The target was the ATP-cone domain of the transcriptional repressor NrdR from Pelotomaculum thermopropionicum. The site, approached by an antibody Fv, was a short basic loop and the helical surfaces around it. All structures and binding changes here were computed, not measured at the bench.

Target sequence: LIVVKKDGRREAFHRQKLLQGLIKACQKRPVSTEKLEAIVDGIERELRQTMEPEIKSQYIGELVMERLRKLDEVAYVRFASVYREFRDAES

Starting Fv: VH: QVQLQESGPGLVKPSQTLSLTCSFSGFSLSTSDMEVGWIRQPSGKGLEWLAHIYRDDSKLYNPSLKSRLTISKDTSKNQVSLKITSVTAADTAVYFCARARFPIDGYDSWGQGTLVTVSS VL: DIQMTQSTSSLSASVGDRVTITCRASQSIYEALNWYQQKPGKAVKLLIYWANNLHSGVPSRFSGSGSGTDYTLTISSLQQEDFATYFCQQDLSQAETFGQGTKLEIK

Numbering is sequential along each chain; H: and L: mark the antibody's heavy and light chains, and target residues have no prefix. At the start, CDR-H2 and CDR-L3 met the loop from Q27 to P30. L:Y30 and L:W50 lay against the helix bearing I23 and K24, while H:E35, H:F102 and H:D105 gathered around R78.

The first variant, H:P103E, had a negative predicted effect. This CDR-H3 proline had made no steady target contact, yet with glutamate there the Fv could not be placed reliably on the target.

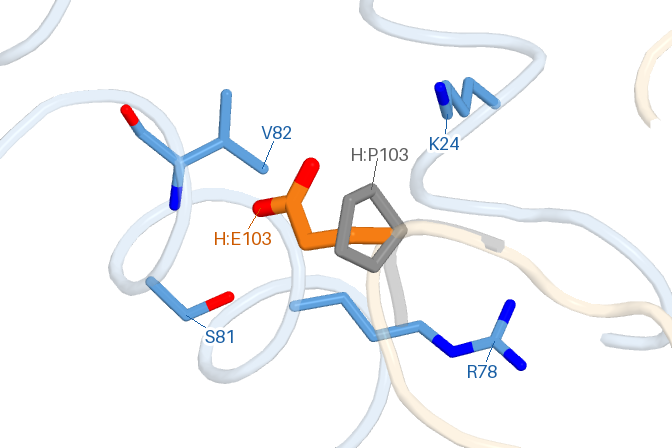
H:P103E is overlaid on the earlier pose near K24, R78, S81 and V82, with the old side chain gray, the new one orange and target residues blue. Here and below, any dashes link polar atoms that lie close in one sampled model; the text counts only contacts that most of the models share.

H:P103T was also predicted to be harmful, and again the pose was uncertain. That two quite different side chains behaved alike suggested that proline's constrained backbone helped to shape CDR-H3.

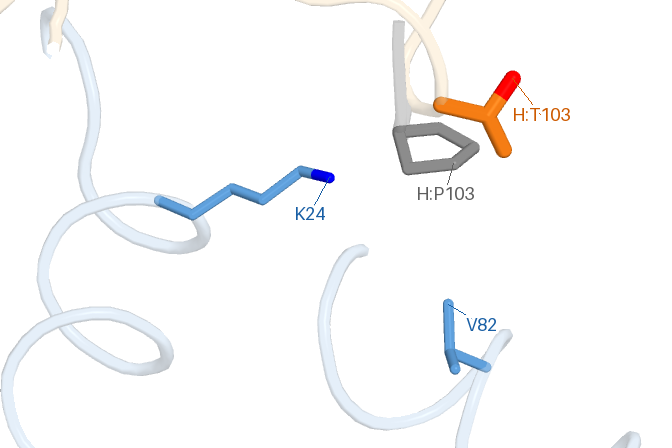
H:P103T is shown with K24 and V82.

Next door, H:F102W was predicted to be tolerated. Phenylalanine had rested against K24, R78 and V82; tryptophan kept those contacts, reached A25 and hydrogen-bonded to S81. The additions brought no clear advantage, so the starting design remained the running best.

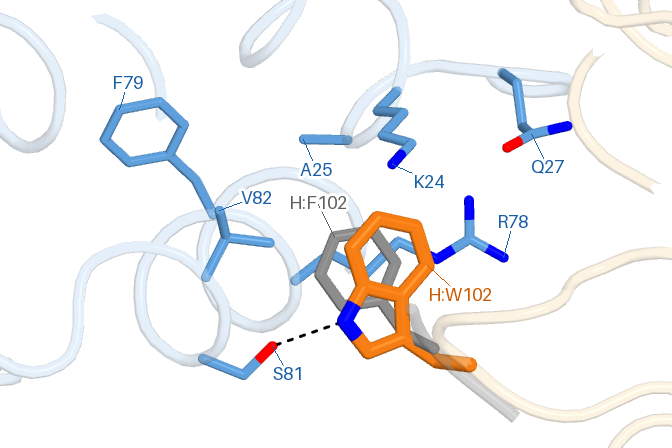
H:F102W is shown among K24, A25, R78, S81 and V82.

With H:R55W, in CDR-H2, the modelled interface improved greatly. Arginine had found no steady partner, whereas tryptophan settled against V77, and H:E35 gained a salt bridge to K28. Covering a hydrophobic helix residue probably helped, as perhaps did removing a positive charge near a basic site. This variant became the running best.

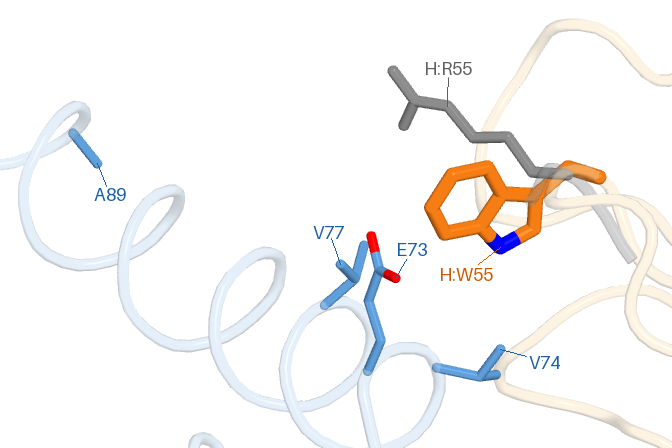
H:R55W is shown beside E73, V74 and V77.

H:S58I, in the same loop, brought a large predicted loss. The serine's hydrogen bond to R29 gave way to a glancing contact, and H:Y54 came off V74. Isoleucine cannot hydrogen-bond through its side chain, and its branched bulk may have disturbed its neighbours.

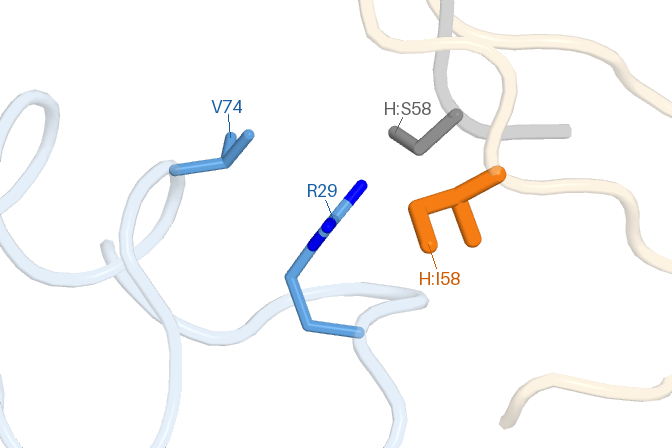
H:S58I is shown with R29 and V74.

The predicted effect of H:S58Q was negative too, though less severe. Glutamine still hydrogen-bonded to R29, but L:W50 lost a hydrogen bond to Q27. Together, these replacements suggested that the position needed a side chain that was small as well as polar.

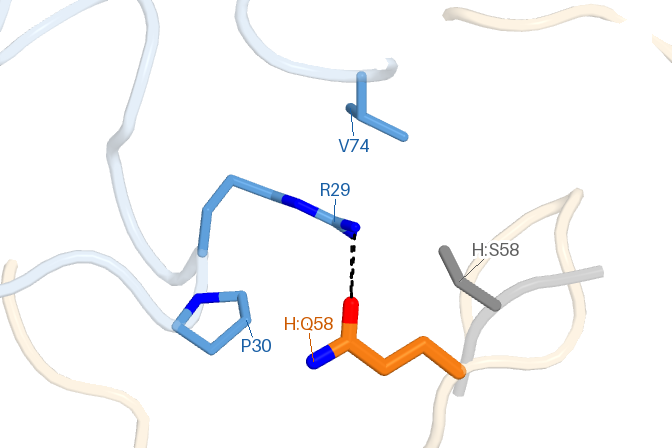
H:S58Q is shown near R29, P30 and V74.

H:L60N gave a predicted gain and was carried forward. This CDR-H2 leucine had simply leaned on K28, while asparagine hydrogen-bonded to its backbone. Elsewhere, the H:P103 backbone gained a hydrogen bond to K24, and L:E96 lost its salt bridge to K28. A short amide plausibly suited the target loop's available main chain better than a hydrocarbon did.

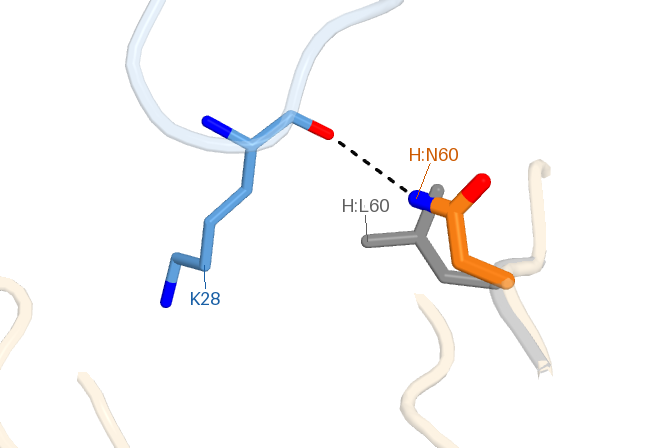
H:L60N is shown next to K28.

In CDR-H1, H:D33W was predicted to be damaging. Aspartate had no steady contact; tryptophan reached S81, and L:D91 gained a main-chain hydrogen bond with K28. These added contacts did not explain the loss.

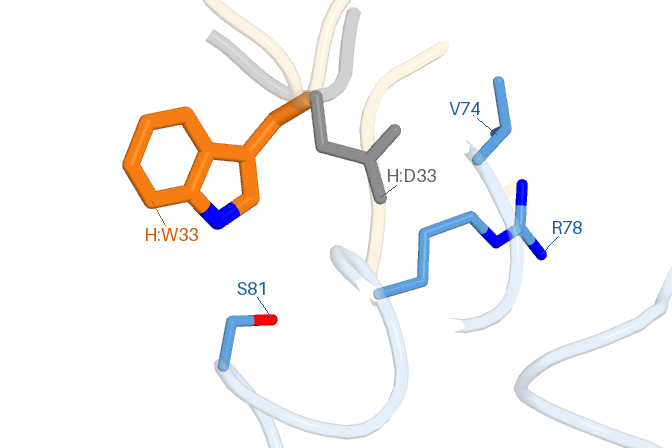
H:D33W is shown with V74, R78 and S81.

With H:F102S, the modelled interface deteriorated. The phenyl ring had spanned K24, R78 and V82, but serine only grazed R78, and a new contact between L:L92 and I23 did not compensate. Since tryptophan had been tolerated, the likely requirement was a broad surface to cover the valine and the aliphatic stems of the basic residues.

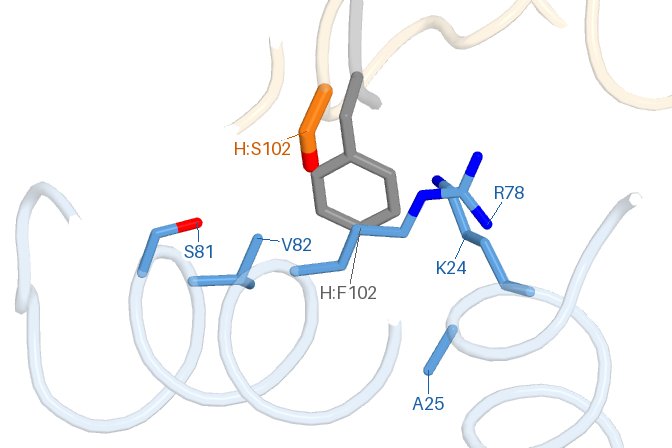
H:F102S is shown among K24, A25, R78, S81 and V82.

H:W55L was predicted to be harmful. Leucine did not maintain the contact with V77, and H:E35 lost its salt bridge to K28, although K28 picked up a salt bridge from L:D91 and backbone hydrogen bonds with L:D91 and H:Y54. Hydrophobicity alone seemed insufficient here without the reach of the indole.

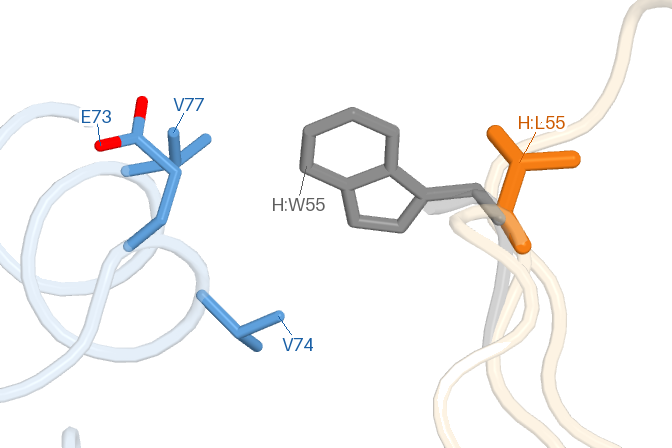
H:W55L is shown beside E73, V74 and V77.

In CDR-L3, L:L92D had a strongly negative predicted effect. The main-chain hydrogen bond with K28 survived, but the leucine's contact with T33 disappeared, as did the hydrogen bonds from H:P103 to K24 and from L:Y30 to E37. A carboxylate was probably costly to bury where a nonpolar side chain had fitted, even at a basic site.

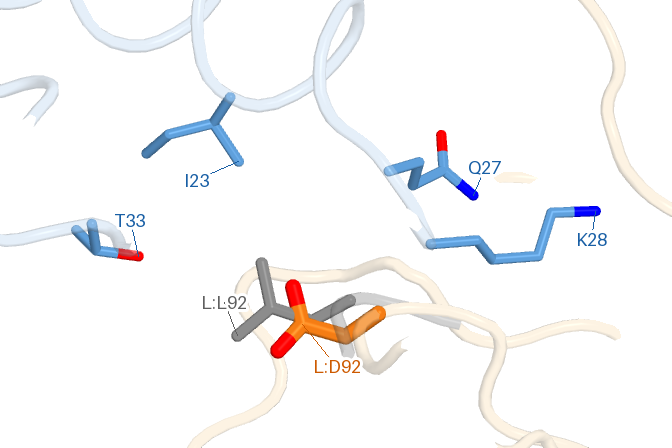
L:L92D is shown with I23, Q27, K28 and T33.

H:D105G, in CDR-H3, was predicted to be advantageous and joined the running best. Aspartate had formed a salt bridge to R78 and a backbone hydrogen bond to K28; glycine merely brushed Q27, and L:A32 eased away from that residue. In exchange, H:Y54 hydrogen-bonded to the K28 backbone, and the L:Y30 backbone to Q20. Glycine's small size or flexibility may have let the other loops seat better, outweighing the lost salt bridge.

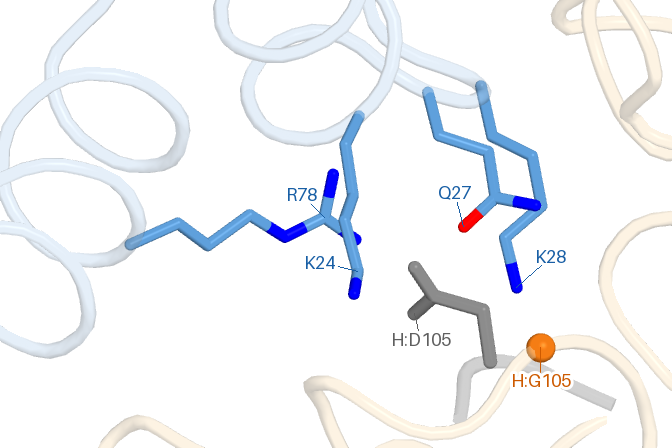
H:D105G is shown near K24, Q27, K28 and R78.

L:A32V, in CDR-L1, was predicted to be harmless but was not kept. Valine made fuller contact with Q27 than alanine had, and H:F102 reached A25. L:W50 gained a hydrogen bond to Q27 while losing touch with I23, so the changes apparently balanced out.

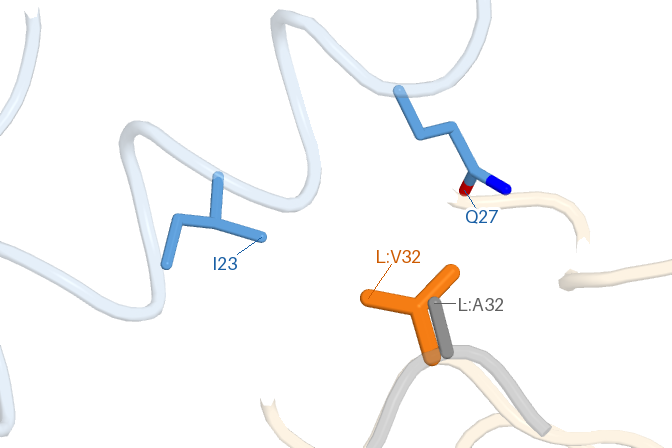
L:A32V is shown with I23 and Q27.

L:Q94E left the modelled interface about as good as before, and the running best stood. Glutamate lay against R29 and P30 as glutamine had, forming no salt bridge despite the nearby arginine. Elsewhere, H:F102 lost its contact with K24.

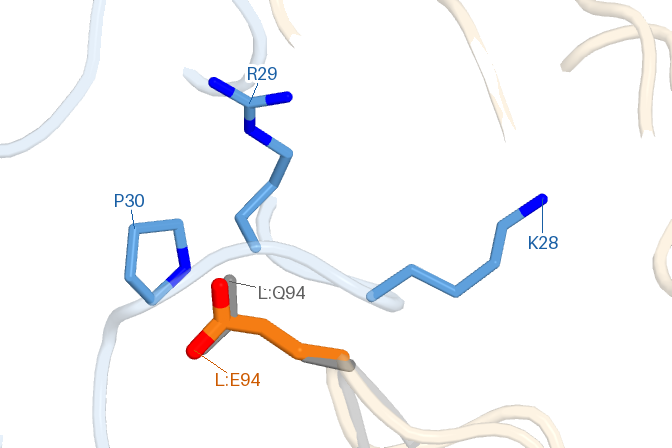
L:Q94E is shown beside K28, R29 and P30.

L:D91P produced a predicted loss. This CDR-L3 aspartate had hydrogen-bonded to Q27 through both backbone and side chain while resting against K28. Proline offered only a main-chain hydrogen bond with K28, though L:Y30 gained contact with L19. Having neither a backbone NH nor a polar side chain, proline was presumably unable to hold Q27.

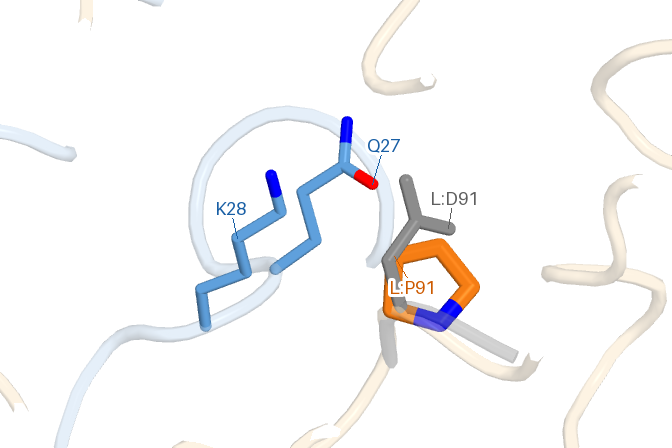
L:D91P is shown with Q27 and K28.

The predicted effect of L:Q94D was neutral, and glutamine stayed. The shorter aspartate touched P30 but no longer R29, while L:D91 traded its backbone hydrogen bond to Q27 for a packing contact. As with glutamate, a negative charge here seemed to add nothing.

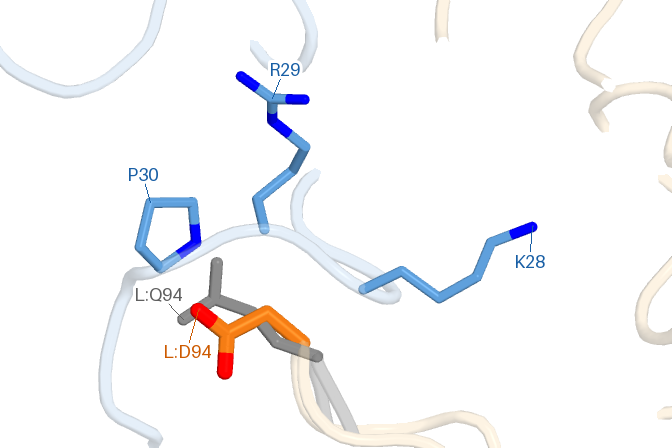
L:Q94D is shown near K28, R29 and P30.

H:Y54L was predicted to be tolerated, without displacing the running best. Tyrosine had hydrogen-bonded to the K28 backbone and lain against R29 and V74; leucine only skimmed R29, V74 and R78. The H:E35 salt bridge to R78, the H:N60 hydrogen bond and the H:F102 contact with K24 also went. New contacts may have compensated: H:E35 against K28, H:D56 against V74, and a hydrogen bond from the H:G105 backbone to K28.

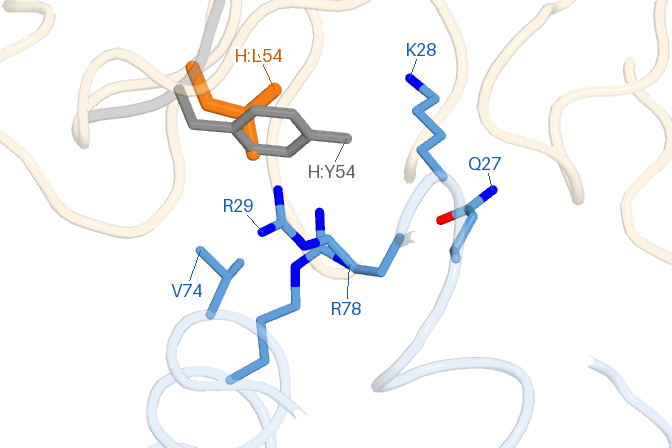
H:Y54L is shown among Q27, K28, R29, V74 and R78.

The best design overall was H:R55W/H:L60N/H:D105G, with a confidently modelled interface and a large predicted gain over the start.

Final Fv: VH: QVQLQESGPGLVKPSQTLSLTCSFSGFSLSTSDMEVGWIRQPSGKGLEWLAHIYWDDSKNYNPSLKSRLTISKDTSKNQVSLKITSVTAADTAVYFCARARFPIGGYDSWGQGTLVTVSS VL: DIQMTQSTSSLSASVGDRVTITCRASQSIYEALNWYQQKPGKAVKLLIYWANNLHSGVPSRFSGSGSGTDYTLTISSLQQEDFATYFCQQDLSQAETFGQGTKLEIK

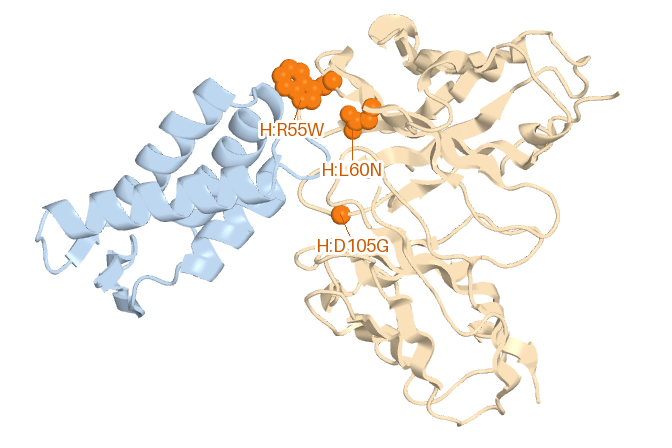
The final complex is shown with the target pale blue, the Fv pale orange and the residues changed by H:R55W/H:L60N/H:D105G as orange spheres.

Overall, the predictions favored a binder that held the Q27 to P30 loop with polar groups and covered the neighbouring helices with large nonpolar ones. At the loop, that meant a small hydroxyl at H:58 for R29, a short amide at H:60 for the K28 backbone, and aspartate at L:91 for Q27. On the helices, it meant tryptophan at H:55 over V77, an aromatic ring at H:102 across K24, R78 and V82, and leucine at L:92 beside I23 and T33. CDR-H3 fared best with proline at H:103 and glycine at H:105, probably for reasons of shape. H:E35, bridging K28 and R78, and the aromatics L:Y30 and L:W50 also carried the modelled interface, but were never varied.

There was some latitude at H:54, L:32 and L:94. The predictions disfavored replacing the H:103 proline, shrinking H:55 or H:102, enlarging H:58, and placing tryptophan at H:33 or proline at L:91. Basic though the site was, they rewarded none of the added acidic residues, and strongly disfavored aspartate at L:92.